Modelled mutations in a nanobody against a putative N-acetylmannosaminyltransferase

The target was a putative N-acetylmannosaminyltransferase from the Terrabacteria group; the sequence used may be one domain of the protein. Enzymes of this family contribute to the synthesis of bacterial wall teichoic acids.

Target sequence: MIHCNKLKNIPTRVNIIGVPISVVNMESCISFLFSNWDAVHGNYVCVSNVHTTVMAHDNPQYYKVQAESLLSVPDGKPLSVIGRKKFPQMNRVTGPDLMRRLFEESKEKKIRHYFYGTTQENINALLEKIKKEYPWVEVVGCEPSVFRPLSEEEENALIARINQTNPDIVWVALGAPRQEEFCYKMQGKINGLMIGVGGAFNVVSGVIDEAPQWMQDISMEWFYRFIKEPKRLFKRYFTTNSRFLILNFLRK

The starting design was a nanobody (VHH) of 124 residues, numbered sequentially along the chain. Its three binding loops are called CDR1, CDR2 and CDR3.

Starting binder sequence: QVQLVESGGSLVQPGGSLRLSCAASGRTSSLYQMGWFRQAPGKEREFVAAIQTILGTTNYADSAKGRFTLSRDNTKNTVYLQMNSLKPDDTAVYYCAAARGYFDGGNSKFFDYWGQGTQVTVSS

A model of the two together, with the target as the first chain:
């Protein structure tokens, strides 16, 4: 976290399985960012769920990335439910909702948006959605990810491209843990507020229709994804959620 | 890969008008910005105008404002530069350029694809 002496009223954090999560809701999150608008530049926001919280518990380097963020907002419902036991004001701040809210706030506040990551197709879909539904949003640049490690020269060129647009917010979609590690590495180098949002680009654009509505309504989405990628998704969903429950129980 | 092909450069008299076009072919879905730069003999390449391919926002160099209009045919991946009130100072090779992810069009360094150029000569 940079510019600490200029930041006022930084939200407290609650430890969930030993990982510090920001005690915020949407309104307090927006109020904090806007009341510190100049000082938040060069910092980053993590959008935290059960999966990333367990990774932070298990990996000291990733823990540091989460802990040193400007905010670690509670995207996962279990995070906000546990946190509300101590802080009743804590509520979910999802990546898609944060993005939509900041798009809406851009109607009255001049906010310069840069989009980095995901695929070309997903960026194109997001830009079409912005043109149709958020035409007041100022997009100062966008660039898809190459989904491989960048050389030092490539990183410096990327930093220069982003900074030349003078962004207020740099939306980052590289997937966890890469996007948070990227934000940590770029702290103080990229002059805008970085927000690591994962799949929010696809949700906001409407590109992702991962499961039929009837499957989502009866919680069958995990089964649909499991059929498509059985080894990866089974390990991710089952082990992560089981570990979170066990770790949360033991920590209490 | 993207290819850019300019057309429409010619000799015109001062005060005349000219319309340049640039057709993009290949992987055009990756282009976020298309525009025009120009280079006079013995001078550095300079920005003229650019348009964002999805959002439609345009940006003009000071030398082009009020005289040049950039437009895009959404169905053909083609941009047009309508140049009015041409002056001898507008004499240059005009290059079409396209960028894959950067909307600030003032810096030629950030454009990934370039055309061969089309000569515009304004002379009495």

All structures and all effects on binding described here were computed, and none has been tested by experiment. The starting design could not be placed on the target with confidence, so no contact could be assigned to any of its residues. It served as the first reference. Each mutant was compared with the reference of the moment and replaced it only if it was predicted to be better.

1. The first mutant carried F110->V, late in CDR3. This mutation exchanged a large aromatic side chain for a small aliphatic one. What F110 touched was unknown, because the reference had no reliable placement. The mutant underperformed the reference in silico, and the starting design was retained. V110 could not be placed reliably either, so the contacts offered no explanation.

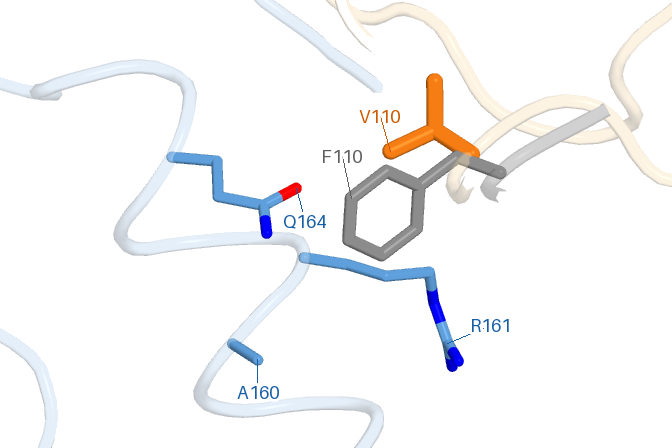
Close-up of F110->V, with the old side chain in gray, the new one in orange and target residues A160, R161 and Q164 in blue. Only one of the repeated predictions is pictured each time, with dashes for its possible hydrogen bonds; a bond that most other predictions lack is treated as absent in the text.

2. The second mutant combined I54->W in CDR2 with F110->Y in CDR3. The first mutation put a bulky aromatic in place of an aliphatic residue, and the second added a hydroxyl to the phenylalanine ring. Neither original residue had assignable contacts. Predicted affinity was lower than that of the reference, which stayed unchanged. The new complex was again too uncertain to interpret, and because the two mutations were made together, the loss could not be assigned to either.

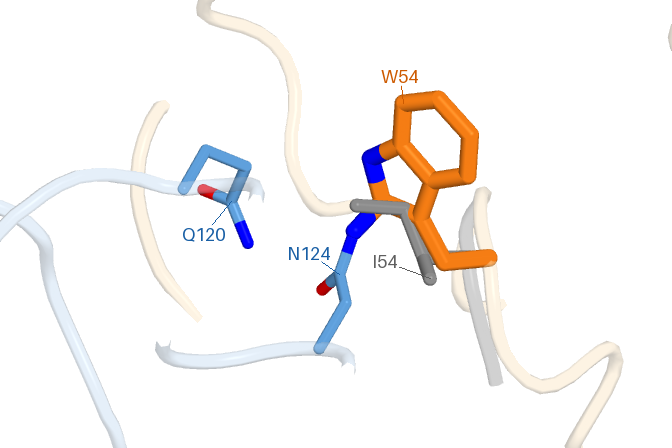
Close-up of I54->W, with the old binder laid onto the new pose and target residues Q120 and N124 shown.

3. The next mutant, F103->W/F110->W, enlarged two CDR3 phenylalanines to tryptophan, whose indole ring also carries a polar NH. The contacts of both phenylalanines were unknown. The double mutant outperformed the reference in silico by a wide margin and became the new reference. It also had a confident placement. W103 packed against Y114, E143, R161 and T165 of the target and hydrogen-bonded to Y114, while W110 lay against R161 and Q164 and hydrogen-bonded to Q164. Broad aromatic surface with some polar capacity probably suited this mixed patch, but the pair was tested together and the gain could not be divided between them.

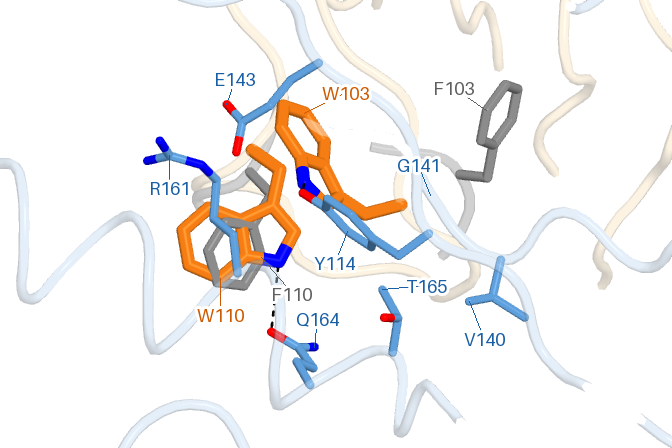
Close-up of F103->W/F110->W, with target residues Y114, V140, G141, E143, R161, Q164 and T165 shown.

4. With a placed complex as the reference, L55->H was introduced in CDR2. L55 had packed against L127, K131 and V139 of the target, a largely nonpolar surface. The mutation was predicted to weaken binding strongly, and the reference was kept. H55 had no dependable placement, so no replacement contacts could be described. A plausible reason is that the more polar imidazole was a poor substitute for leucine beside L127 and V139.

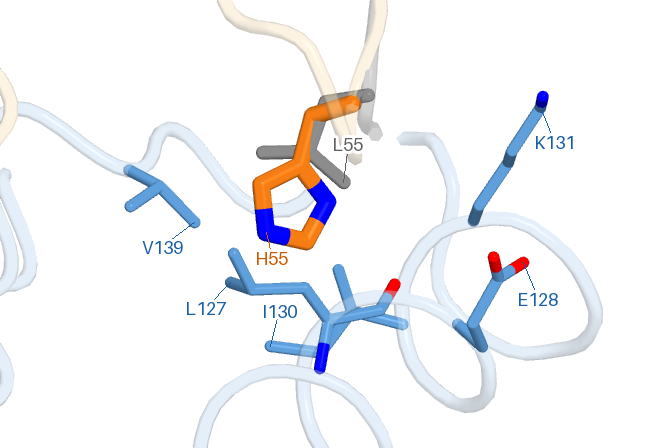
Close-up of L55->H, with the mutant laid onto the earlier design's pose and target residues L127, E128, I130, K131 and V139 shown.

5. The same CDR2 position was then given a far more conservative mutation, L55->I, which kept the side chain aliphatic and equal in size but changed its branching. The leucine's partners were again L127, K131 and V139. This mutant underperformed the reference in silico, and L55 was retained. I55 still touched L127 and V139 but no longer K131, while the binder's Y32 gained a contact with L127. The altered shape of the side chain may have fitted the patch less well.

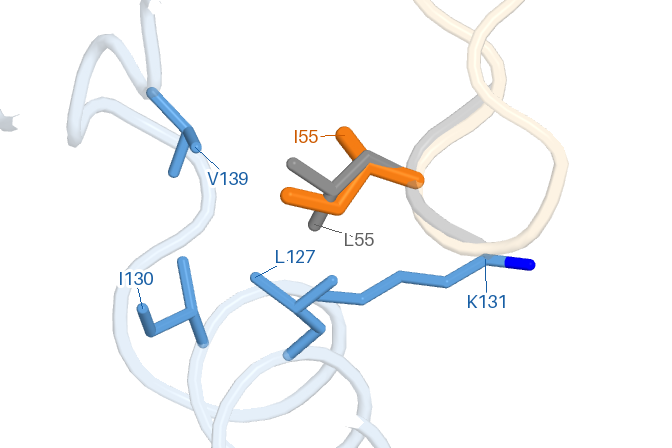
Close-up of L55->I, with target residues L127, I130, K131 and V139 shown.

6. In CDR3, Y102->H replaced a large aromatic residue with a smaller, more polar one. Y102 had packed against V139, V140 and G141, and its backbone had hydrogen-bonded to the backbone of C142. Predicted affinity was much lower, and the reference did not change. The confident placement was lost, leaving no contacts to assign to H102. The smaller, more polar ring was probably less at home against the two valines.

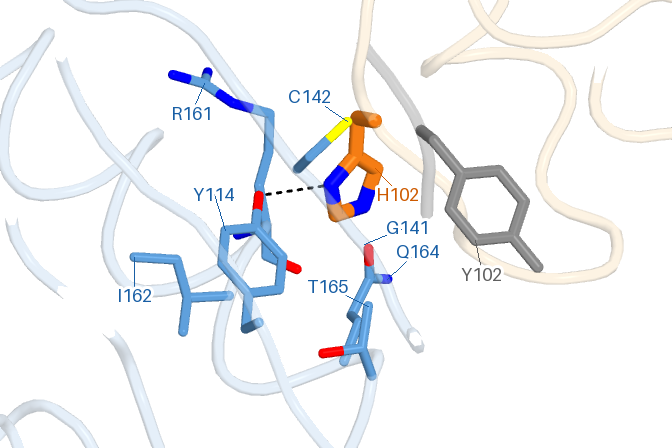
Close-up of Y102->H, with target residues Y114, G141, C142, R161, I162, Q164 and T165 shown.

7. D104->L, also in CDR3, removed a negative charge and added an aliphatic side chain. D104 had formed a salt bridge with R112 of the target, but it also lay close to E138, which has the same charge. It packed against V140 and shared a backbone-to-backbone hydrogen bond with it. The mutant was predicted to strengthen binding and became the new reference. L104 kept both contacts with V140, whereas the salt bridge was gone, along with a contact between Y32 and P144 and the hydrogen bond from W110 to Q164. Relief from the like charge of E138, together with a better nonpolar match to V140, may have outweighed these losses.

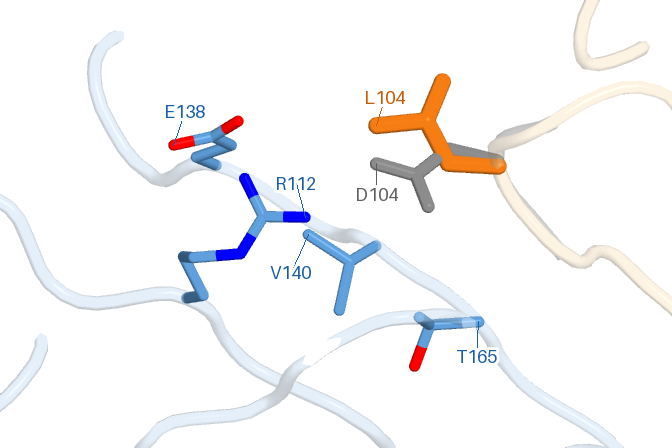
Close-up of D104->L, with target residues R112, E138, V140 and T165 shown.

8. Position 102 was revisited with Y102->I, which kept a hydrophobic side chain but removed the aromatic ring. In the reference, Y102 still packed against V139, V140 and G141 and held its backbone hydrogen bond with C142. The mutant underperformed by a wide margin in silico, so Y102 stayed. I102 touched only C142. Elsewhere, Y32 lost its hydrogen bonds to N124 and to the backbone of Q120, and W103 lost its hydrogen bond to Y114. Isoleucine was probably too small to cover the surface that tyrosine had covered.

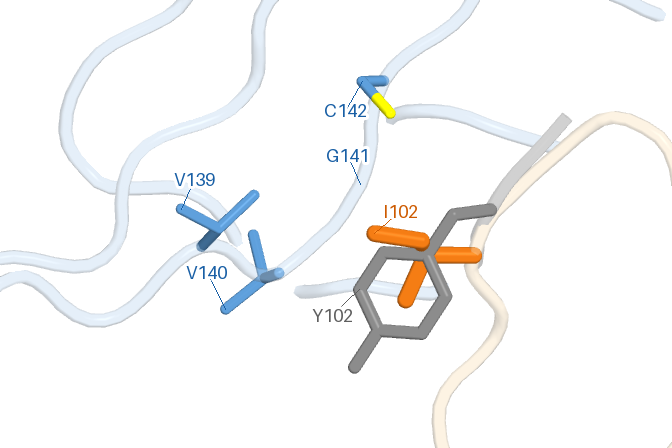
Close-up of Y102->I, with target residues V139, V140, G141 and C142 shown.

9. G101->Y placed a large aromatic side chain at a CDR3 glycine next to Y102. G101 had made only marginal contact with C142. The mutation was predicted to weaken binding severely, and the reference was retained. Y101 did gain contacts, with E143 and P144, yet these did not compensate. One likely reason is that the interface had little room for a bulky side chain at this point.

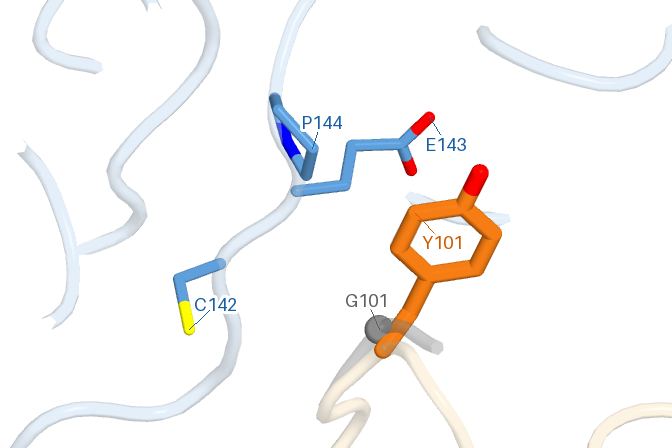
Close-up of G101->Y, with target residues C142, E143 and P144 shown.

10. L55->I was tested again, this time in the reference containing L104. L55 once more packed against L127, K131 and V139. Predicted affinity was again lower, and the leucine was kept. As before, I55 touched L127 and V139 but not K131; the binder's N107 also lost a hydrogen bond to Q164. The repeated result fits the idea that leucine's shape suited this patch better than isoleucine's.

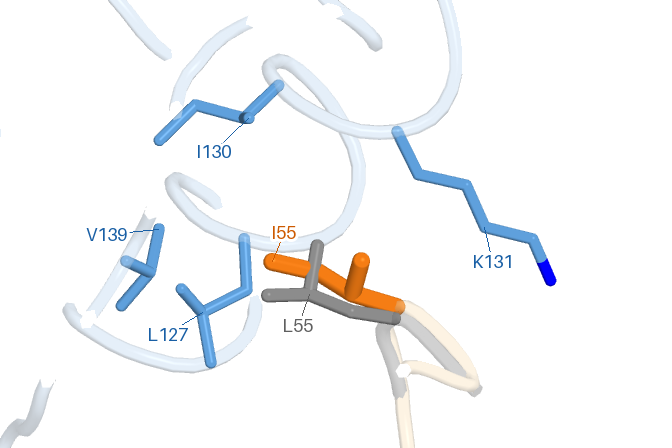
Close-up of L55->I in the later reference, with target residues L127, I130, K131 and V139 shown.

11. Y32->L in CDR1 replaced a large aromatic residue bearing a hydroxyl with a smaller aliphatic one. Y32 had packed against Q120, I123 and C142, and its side chain had hydrogen-bonded to N124 and to the backbone of Q120. The mutant outperformed the reference in silico and replaced it. L32 kept its packing against Q120 and I123 but made neither hydrogen bond. Around it, backbone hydrogen bonds from S29 and S30 to Q120 disappeared, the S29 backbone hydrogen-bonded to N124 instead, and Y102 now also touched C142. A compact nonpolar side chain may have suited I123 well enough to offset the lost polar contacts.

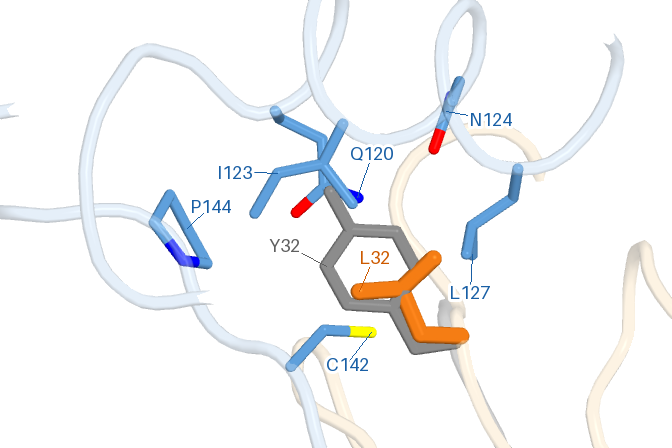
Close-up of Y32->L, with target residues Q120, I123, N124, L127, C142 and P144 shown.

12. G101->E brought a negatively charged side chain to the CDR3 glycine, which still made only slight contact with C142. Predicted affinity fell sharply, and the reference stood. E101 packed against E143 of the target, a residue of like charge. W103 meanwhile lost its hydrogen bonds to Y114 and E143 and its packing against Y114. Repulsion between the two glutamates probably contributed, in addition to the bulk that the glycine had lacked.

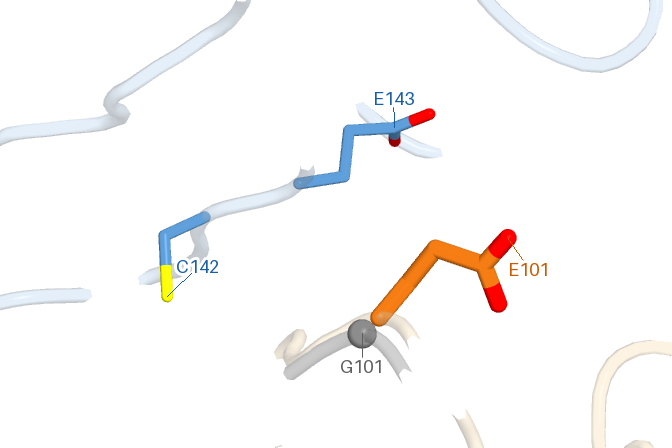
Close-up of G101->E, with target residues C142 and E143 shown.

13. W103->K exchanged a CDR3 tryptophan for a flexible, positively charged side chain. W103 had packed against Y114, E143, R161 and T165, with hydrogen bonds to Y114 and E143. The mutant underperformed the reference very clearly in silico, and W103 was retained. K103 packed against Q164 and T165 and hydrogen-bonded to Q164, but its contacts with Y114, E143 and R161 were gone. Lysine lacks the broad aromatic surface that tryptophan had offered here, which probably explains much of the loss.

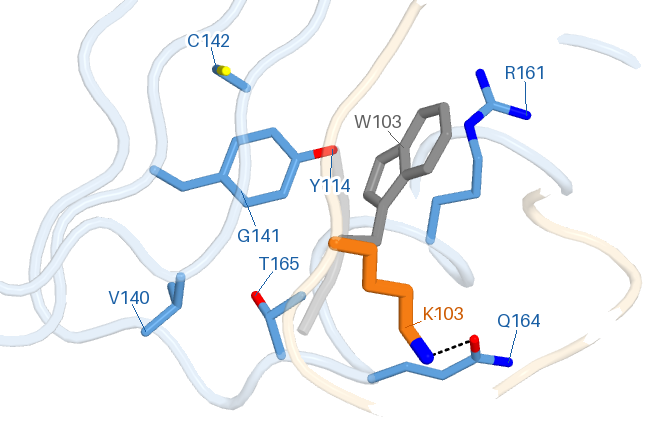
Close-up of W103->K, with target residues Y114, V140, G141, C142, R161, Q164 and T165 shown.

14. S30->T/Y102->N joined a small change in CDR1 to a large one in CDR3. S30 had only grazed Q120, while Y102 had packed against V139, V140, G141 and C142 and held the backbone hydrogen bond with C142. The double mutant was predicted to bind far more weakly, and the reference was unchanged. T30 packed against Q120. N102 kept the backbone hydrogen bond and added one from its side chain to the backbone of R161, but it lost the packing against both valines. W103 no longer touched T165, and the backbone hydrogen bond between L104 and V140 was lost. Asparagine's small, polar side chain was a likely cause, although this mutant alone could not separate the two mutations.

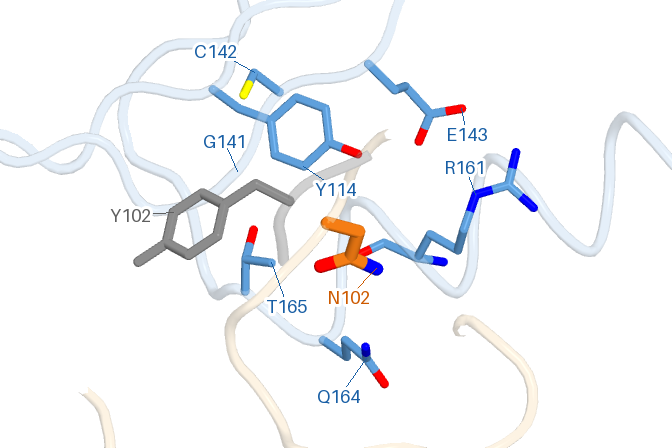
Close-up of Y102->N, with target residues Y114, G141, C142, E143, R161, Q164 and T165 shown.

15. Y102->F removed only the hydroxyl and left the aromatic ring in place. The tyrosine's contacts were those just described: packing against V139, V140, G141 and C142, and a backbone hydrogen bond with C142. The mutant was predicted to be essentially equivalent to the reference, which was kept. F102 reproduced every one of these contacts. The hydroxyl therefore appeared to matter little, and the ring seemed to be the important feature.

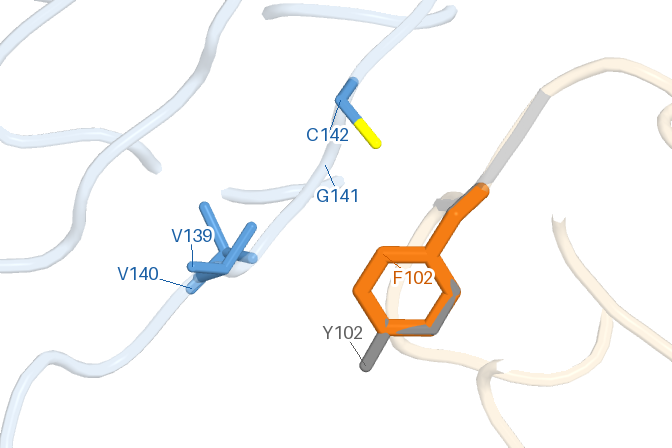
Close-up of Y102->F, with target residues V139, V140, G141 and C142 shown.

16. W110->N replaced a CDR3 tryptophan with a small polar residue. W110 had packed against R161 and Q164. Predicted affinity was practically unchanged, and the reference was not replaced. N110 retained only the contact with R161. The large ring thus seemed to add little at this position once the rest of the interface was in place.

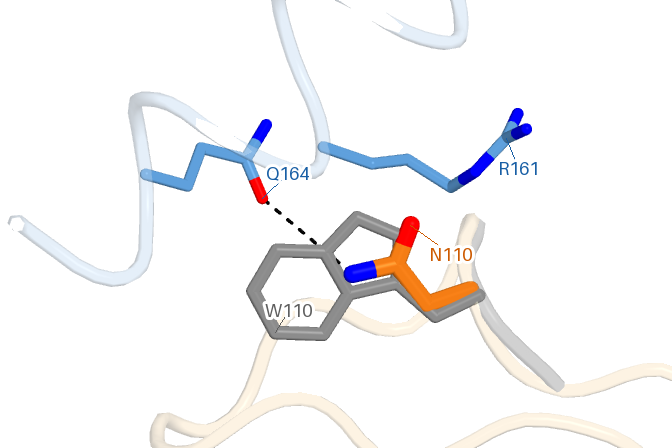
Close-up of W110->N, with target residues R161 and Q164 shown.

The best design overall was the reference set by Y32->L. It carried four mutations relative to the start, Y32->L/F103->W/D104->L/F110->W, and was predicted to bind far more strongly than the starting design, with a confidently modelled interface.

Final binder sequence: QVQLVESGGSLVQPGGSLRLSCAASGRTSSLLQMGWFRQAPGKEREFVAAIQTILGTTNYADSAKGRFTLSRDNTKNTVYLQMNSLKPDDTAVYYCAAARGYWLGGNSKWFDYWGQGTQVTVSS

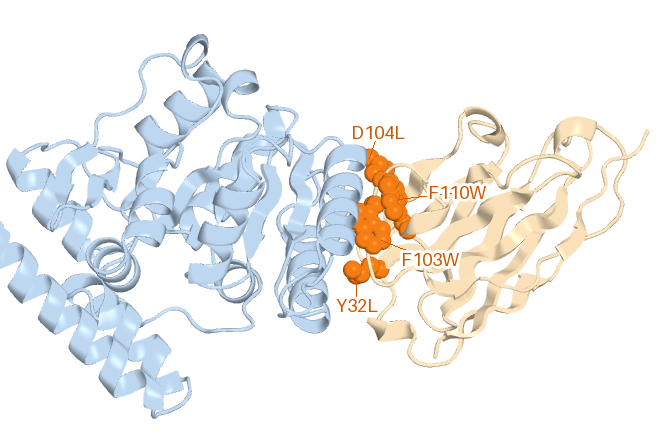
The whole final complex, with the target in pale blue, the binder in pale orange and the side chains that differ from the start as orange spheres.

Taken together, the predictions favored a largely nonpolar and aromatic binder surface on this target, carried mainly by CDR3 and supported by CDR1 and CDR2. Position 102 needed a large aromatic ring against V139, V140, G141 and C142: tyrosine and phenylalanine were equivalent, whereas histidine and isoleucine were much worse, as was asparagine when combined with S30->T. Position 103 favored tryptophan beside Y114, E143, R161 and T165, and lysine was a poor replacement. The original gain there came jointly with the change at position 110, where asparagine later did about as well as tryptophan; position 110 therefore looked tolerant in the final setting.

At position 104, leucine beside V140 was preferred to aspartate, whose charge lay near E138. At position 55, leucine was favored against L127, I130, K131 and V139; isoleucine was worse in both tests, and histidine much worse. At position 32, leucine against Q120 and I123 was preferred to tyrosine, even at the cost of hydrogen bonds. Position 54 also contributed, with isoleucine packing against N124, L127 and E128, but its only mutation was tested alongside another and before a reliable complex existed, so its requirements remain open.

The predictions advised against side chains at G101, where both a bulky and a charged residue were strongly unfavorable, against negative charge facing E138 or E143, and against small or polar replacements at positions 55 and 102. They also suggested that a new contact is not a gain in itself: several mutants formed new contacts and were still predicted to bind much more weakly.